# Designing a minibinder against a GCN5 family acetyltransferase

The target is a GCN5 family acetyltransferase from the Terrabacteria group. Enzymes of this family typically transfer an acetyl group from acetyl-CoA to an amine.

Target sequence: MWQFRPETPADITPISQVITAAFSQPEEALLVEKIRQSENFIPELSIVAVENQVILGHILFSRIFLDTDQTTLSVLALAPLAVTPKKQRQGIGSQLVEIGLSKCRELNHTIVLVLGNPGFYHRFGFQTASKFNLQPSLPFPDEPFMVIELVDDALKSVNGIVRYPGYFGEV

The binder is a 77-residue helical miniprotein.

Starting binder sequence: EEEEEEEEEEEELEEEYKEIFEEIWEEIKERGQKLDYTTLVFKFLRKYKERGLKIDKKLFNEAFEEFRKYLKDSDNI

Co-folded model of the target and the binder:
């Protein structure tokens, strides 16, 4: 039985290990550490999947910004999503996304951006961000760059540059 | 003259992007790594900075889409 909860200090190293194993490189785990040290970290939105006291997966939502012609909005980036290789393709990643998005709604967040596989994220309601005239500040490919409205019409009449904090480009 | 120089810079930049994707693919194959979009983008960002290249979103997307056709069967999470 999988349990889902916010991270604790004791989880930091296990989370780093799961992320590094899932991506076969250190950059995504380093990004999480930089996010934790920033003003954009939201502890309740760093969520782990646990079974028998073992961390099996992790998802993080953090603050990024949407610069429009008129103002700057605070929005969320989903990055990263990782499941330990031995437990992949068993539904853990899907539950992390569903529970994570539910928590985002509870905390009154309305817009979430993700860079990922469209075949996976579409089923949760993510759509290509360029359809909403949103462009990323980093050189992200168009098709994998997606957005979800957590509240109906959150992006109505909204467009602009999705600006990622500098530490996203440092890794 | 100015227009011709700009076209040459775009062709050079597009070739640089294509070379980076090919390098990434060779590295991933050598290490037996599983490829996903996040891995590809992070590896690209590192190599692009090492080369001191400009950001051109249009040229990047064109190079990425050409490379993505290559990877169609390996995109499982």
């Amino acid at each position: 039985m999988w349990q889902f909860r916010p991270e604790t200090p004791a989880d930091i190293t296990p989370i780093s290990q799961v992320i590094t194993a899932a991506f076969s490189q250190p950059e995504e785990a380093l990004l999480v550490e930089k996010i934790r040290q920033s003003e954009n970290f939201i502890p309740e939105l760093s969520i782990v999947a646990v079974e028998n006291q073992v961390i099996l997966g992790h998802i993080l939502f953090s603050r990024i910004f949407l610069d429009t012609d008129q103002t700057t909005l605070s929005v969320l980036a989903l990055a990263p999503l990782a499941v330990t290789p031995k437990k992949q393709r068993q539904g853990i990643g899907s539950q992390l996304v569903e529970i994570g998005l539910s928590k985002c709604r509870e905390l009154n967040h309305t817009i979430v951006l993700v860079l990922g596989n469209p075949g996976f994220y579409h089923r949760f309601g993510f759509q290509t961000a360029s359809k909403f005239n949103l462009q990323p500040s980093l050189p992200f490919p168009d098709e994998p760059f997606m957005v979800i409205e957590l509240v109906d019409d959150a992006l109505k009449s909204v467009n602009g540059i999705v600006r990622y904090p500098g530490y996203f480009g440092e890794v | 003259e100015e227009e011709e120089e700009e076209e040459e810079e775009e062709e050079e930049l597009e070739e640089e992007y294509k070379e980076i994707f090919e390098e990434i693919w060779e590295e991933i194959k050598e290490r037996g790594q599983k490829l996903d979009y996040t891995t590809l983008v992070f590896k690209f960002l590192r190599k692009y900075k090492e080369r001191g290249l400009k950001i051109d979103k249009k040229l990047f997307n064109e190079a990425f889409e050409e490379f993505r056709k290559y990877l169609k069967d390996s995109d499982n999470i």

The site includes a largely polar stretch of the target from F23 to E28, the segment from L115 to P118, and a proline-rich loop from L138 to P144. The starting binder meets it mainly with its second and third helices and the loop leading into the second.

All structures and binding outcomes here come from computation, not measurement. Each mutant is built on and compared with the best design so far, called the reference. In each contact described, the binder residue comes first and its target partners follow.

## F42Y

F42, in the binder's second helix, packs against the target's E28 and L31. With tyrosine here, the mutant performs about as well as the reference in silico and is not kept.

Y42 retains those neighbors and reaches V171, while binder N61 and F64 lose contacts with D142 and P144. This pose appears to have room for the hydroxyl without benefiting from it.

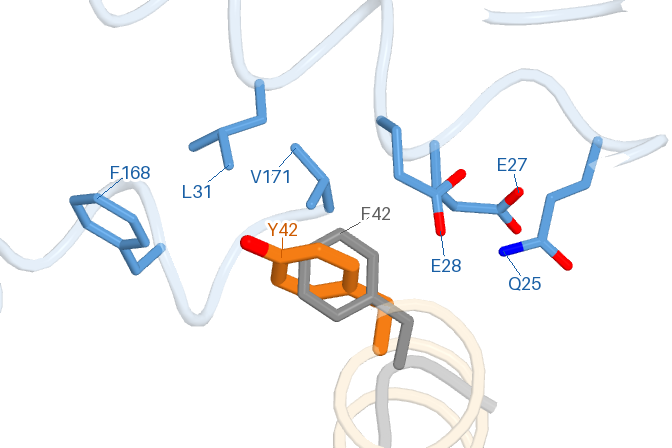
F42Y near Q25, E27, E28, L31, F168 and V171, with the old side chain in gray, the new one in orange and target residues in blue. Only one of the repeated predictions is pictured each time, with dashes for its possible hydrogen bonds; the text counts only contacts that most of the models share.

## Q33I

Q33, in the loop before the second helix, rests on the target's S24 and hydrogen-bonds to its backbone. Changing it to isoleucine makes no real difference in silico, so the reference stands.

The pose shifts and I33 lies against Q25. Binder R31 replaces R46 as the salt-bridge partner of E27, and the backbones of binder G32 and K34 bond to S24 and F23. These gains may offset the lost glutamine bond.

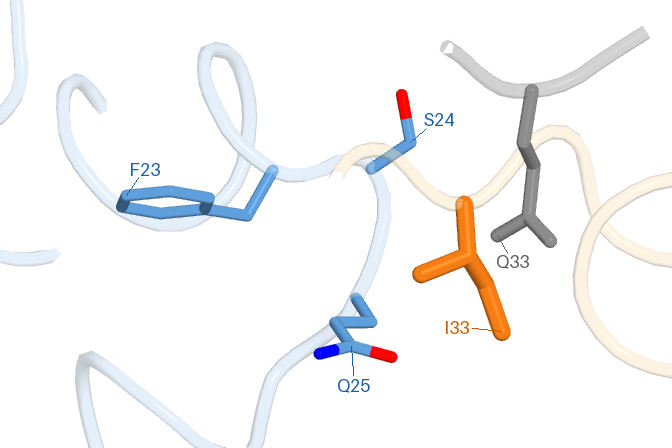
Q33I beside the target's F23, S24 and Q25.

## E66I

E66, in the third helix, has no lasting contact with the target. The isoleucine mutant ties with the reference in silico and is set aside.

I66 is also out of contact. A few interactions change elsewhere, but a side chain away from the interface probably has little influence on predicted binding.

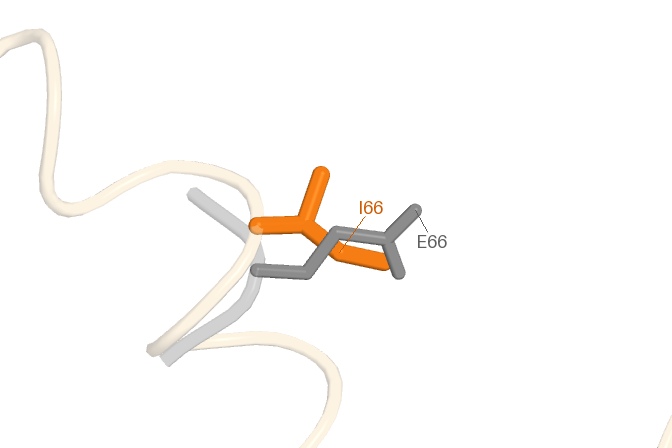
E66I, with no target residue near enough to draw.

## I77L

I77, the binder's C-terminal residue, makes no consistent contact either. Leucine at this position outperforms the reference in silico, and I77L is carried forward.

L77 does not settle on the target in this model, and binder F64 loses its contact with P144. The contacts do not explain the gain.

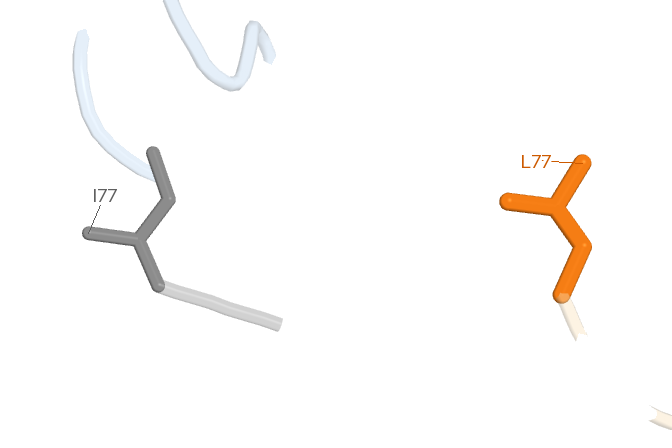
I77L, with the old binder overlaid on the new pose and no target residue within drawing range.

## Q33S and T39Y

Loop residue Q33 still bonds to the target's S24, and T39, in the second helix, leans on Q25. Together, serine and tyrosine outperform the reference in silico, and both edits are kept.

The pose shifts. S33 preserves the bond to the S24 backbone and adds one to Q25, while Y39 packs against E27. As in the Q33I mutant, binder R31 takes over the E27 salt bridge and K34 pairs its backbone with that of F23. A small hydroxyl side chain plausibly suits this polar edge, but the gain cannot be assigned to either edit alone.

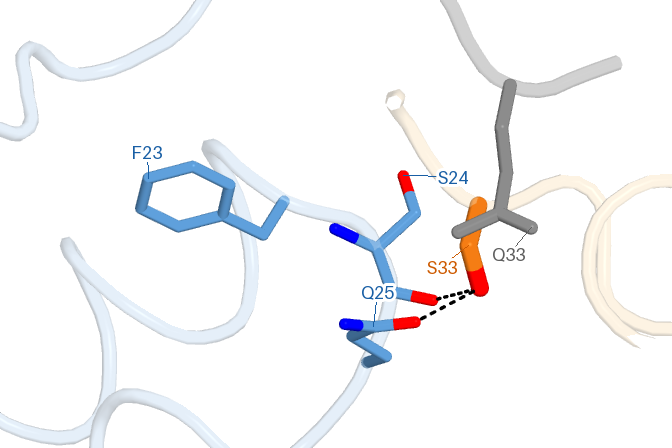
Q33S next to the target's F23, S24 and Q25.

## F42R and F60Q

In the new reference, F42 sits against the target's F140, Y164, F168 and G169. F60, in the third helix, covers P139, F140 and P141. Replacing them with arginine and glutamine gives a mutant that underperforms badly in silico and is discarded.

In a shifted pose, R42 forms a salt bridge with E28 and touches E27 and V171. Q60 bonds to the P139 backbone and rests on P141. Binder R31 and S33 lose their polar links. The new polar contacts probably cannot repay the loss of nonpolar packing, though the two edits' effects are not separated.

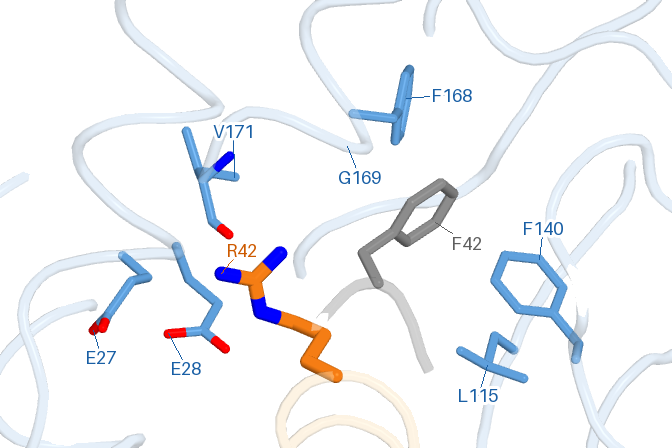
F42R among the target's E27, E28, L115, F140, F168, G169 and V171.

## Y39W and F42Y

Both positions lie in the second helix, with Y39 against the target's E27 and F42 against the aromatic patch of F140, Y164 and F168. In silico, this pair of edits underperforms by a wide margin, leaving the reference unchanged.

The binder moves, W39 bonds to Q25, and Y42 retains only F140. The polar links of binder R31 and S33 disappear again. F42Y was harmless in the starting pose, so the cost may come from tryptophan's bulk, from a hydroxyl in more aromatic surroundings, or from both.

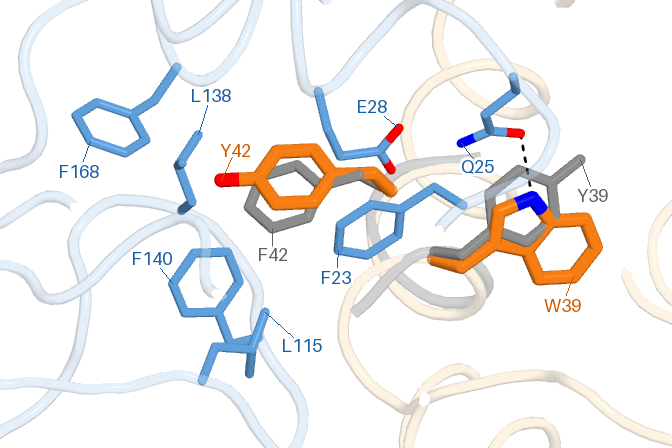
Y39W and F42Y near the target's F23, Q25, E28, L115, L138, F140 and F168, with the old binder overlaid on the new pose.

## S33A and F60G

Loop residue S33 hydrogen-bonds to the target's S24 and Q25, while F60 lies on P139 to P141. Trimmed to alanine and glycine, the mutant severely underperforms in silico, and neither edit is retained.

A33 only grazes F23 and S24, and G60 has no stable contact. Glycine also makes the backbone more flexible and may weaken the third helix. That is a plausible cause, although this pair does not isolate it.

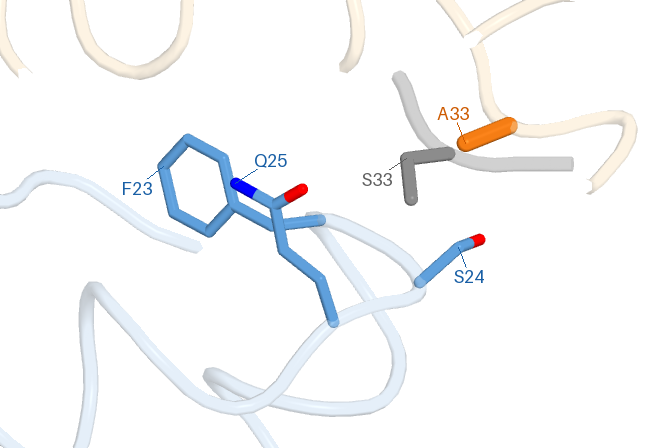
S33A alongside the target's F23, S24 and Q25.

## L35P

L35 lies in the loop just before the second helix and makes no persistent contact. The proline mutant outperforms the reference in silico and takes its place.

P35 packs against the target's Q25, as does binder Y39, and the backbone of binder D36 bonds to E28. S33 gives up its bond to S24. Proline restricts backbone rotation, so it may hold the loop in a shape that fits this edge of the target.

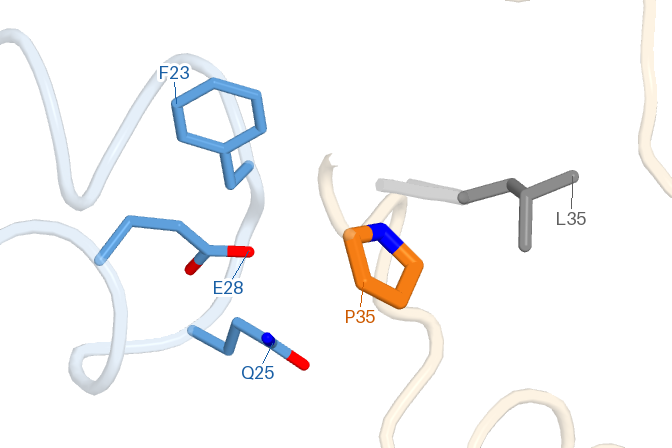
L35P with the target's F23, Q25 and E28.

## N76Q

N76, in the C-terminal tail, now hydrogen-bonds through its backbone to the target's Q88. Lengthening it to glutamine makes the design underperform sharply in silico, so asparagine stays.

Q76 loses touch with the target, the pose shifts, and binder R31 and S33 let go of E27 and Q25. Because the original bond uses the backbone, the side chain's role is probably indirect. Asparagine readily adopts turn conformations that most residues disfavor.

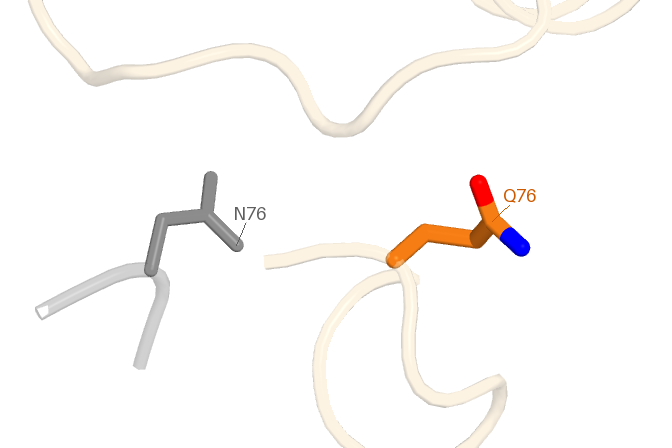
N76Q, with the old binder superimposed on the new pose and no target residue close enough to show.

## F60A and L77M

F60 covers the target's P139 to P141. L77 has by now settled against L81, A82 and F120, with a backbone bond to R89. With alanine and methionine in their places, performance in silico is essentially unchanged, and the edits are not adopted.

A60 merely brushes P139 and P141, M77 has no steady partner, and binder N76 loses Q88. The contacts do not explain why so much can be lost at so little cost. The ring at position 60 seems dispensable here, which fits the idea that glycine's flexibility hurt earlier.

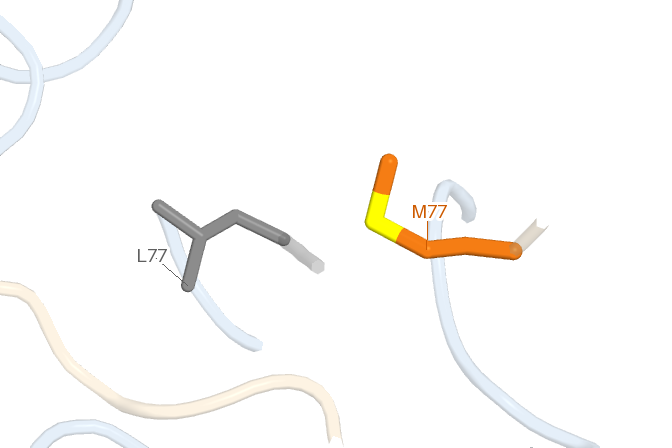
L77M, with the old binder placed on the new pose and no target residue near enough to appear.

## S33A and L45V

S33 bonds to and rests on the target's Q25. L45, in the second helix, contacts L138, P139 and F140. The alanine and valine mutant matches the reference in silico without displacing it.

A33 still rests on Q25, and binder R31 now hydrogen-bonds to that residue. V45 keeps L138 and P139 but not F140. A smaller hydrophobic side chain seems adequate, and the tolerance of S33A further points to F60G in the earlier pair, although the reference has since changed.

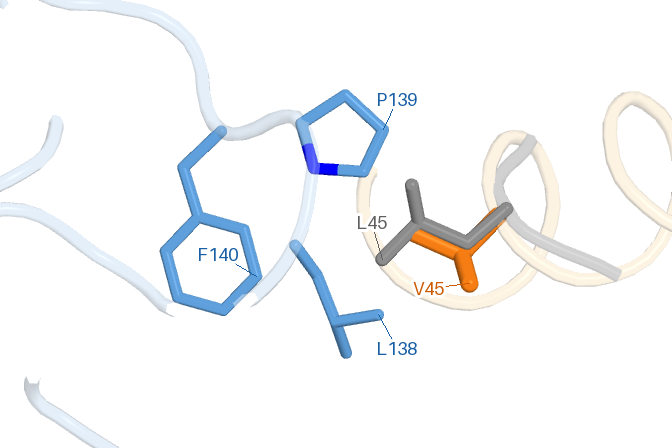
L45V against the target's L138, P139 and F140.

## Y39I

Y39, in the second helix, lies across the target's Q25 and E27. Isoleucine neither outperforms nor underperforms it in silico, and tyrosine remains.

I39 packs against E27 and E28, and binder D36 no longer sits close to the like charge of E28. The position probably needs some packing surface rather than an aromatic ring in particular.

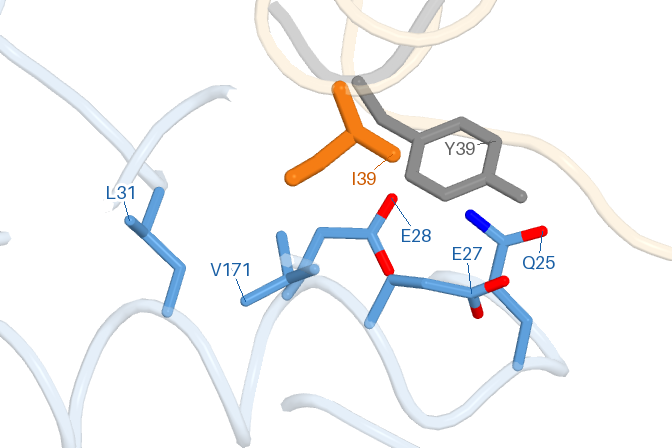
Y39I near the target's Q25, E27, E28, L31 and V171.

## N76L

This edit puts leucine in place of N76, the tail residue whose backbone bonds to the target's Q88. The mutant underperforms heavily in silico and is dropped.

L76 makes no lasting contact, and neighboring L77 loses L81, F120 and R89. Both a polar and a nonpolar replacement have now cost a great deal, suggesting a conformational role for asparagine. Lost tail contacts cannot be the whole explanation, since the F60A and L77M mutant shed them harmlessly.

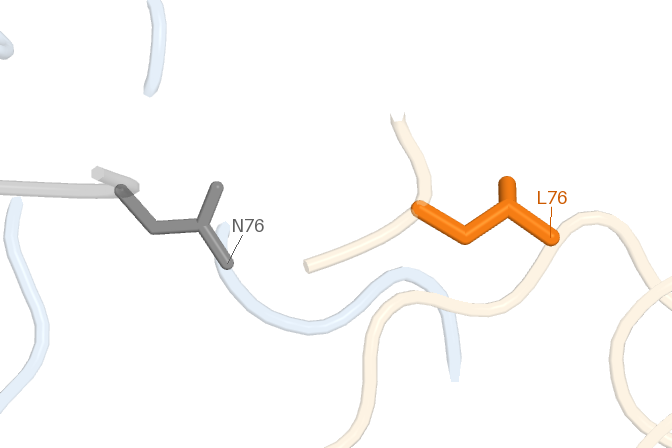
N76L, with the old binder overlaid on the new pose and no target residue in range.

## F42H and E65R

F42 occupies the target's aromatic patch, while E65, in the third helix, only skims E143 and P144. In silico, the histidine and arginine mutant underperforms substantially, so the reference holds.

H42 leaves the patch and hydrogen-bonds to E28, and R65 finds no steady partner despite the acidic residues nearby. Binder R31 and S33 lose E27 and Q25. As with arginine at 42, a polar side chain probably suits the patch poorly, although E65R may contribute.

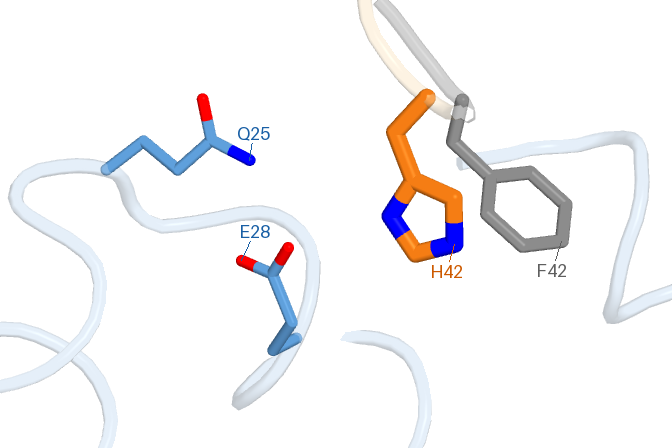
F42H by the target's Q25 and E28, with the old binder superimposed on the new pose.

## R31K

R31, at the end of the first helix, forms a salt bridge with the target's E27. Lysine performs on a par with it in silico and is not carried forward.

K31 keeps the bridge and adds a hydrogen bond to Q25. Either positive side chain appears to serve.

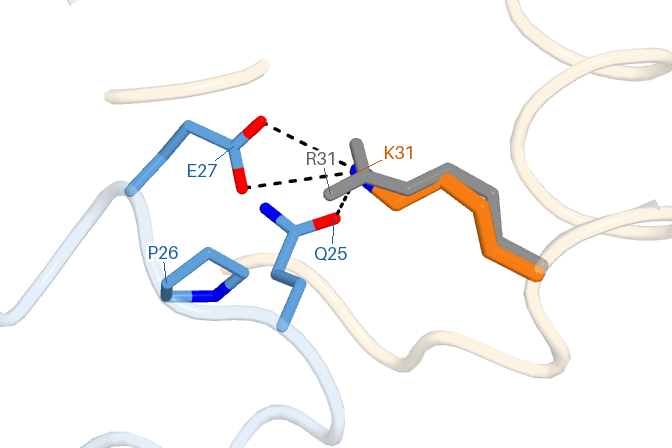
R31K beside the target's Q25, P26 and E27.

## The resulting design

The best design carries Q33S, L35P, T39Y and I77L. It far outperforms the starting binder in silico, and its interface is predicted with confidence.

Final binder sequence: EEEEEEEEEEEELEEEYKEIFEEIWEEIKERGSKPDYTYLVFKFLRKYKERGLKIDKKLFNEAFEEFRKYLKDSDNL

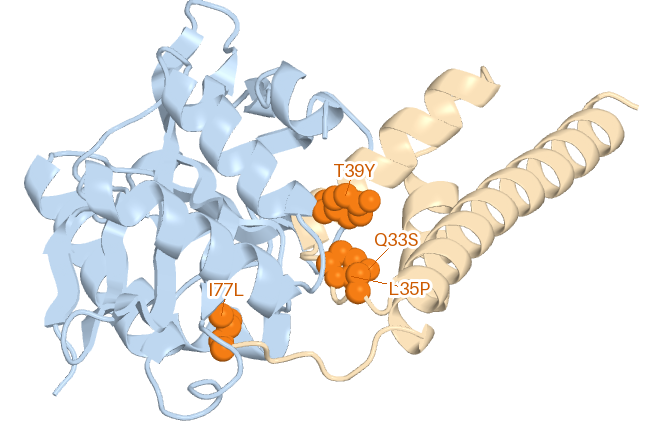
The final complex, with the target in pale blue, the binder in pale orange and side chains that differ from the start as orange spheres.

## What the target wants

The predictions favor a nonpolar face on the binder's second helix. Binder F42 meets the target's F140, Y164 and F168, while Y37, V41 and L45 cover L115 to N117 and L138 to P141. Phenylalanine is the safest choice at 42, since every replacement in the later pose underperformed, though always alongside another edit. Valine is tolerated at 45. F60 and F64 extend the packing over the target's prolines, and alanine appears acceptable at 60.

Along the target's F23 to E28, the models favor a positive charge at binder position 31, a small residue at 33, proline at 35, and tyrosine or isoleucine at 39. In the tail they favor asparagine at 76 and leucine at 77, for reasons the contacts leave partly unexplained.

The predictions argue against polar side chains at 42, against replacing N76, and, less directly, against glycine at 60 and tryptophan at 39.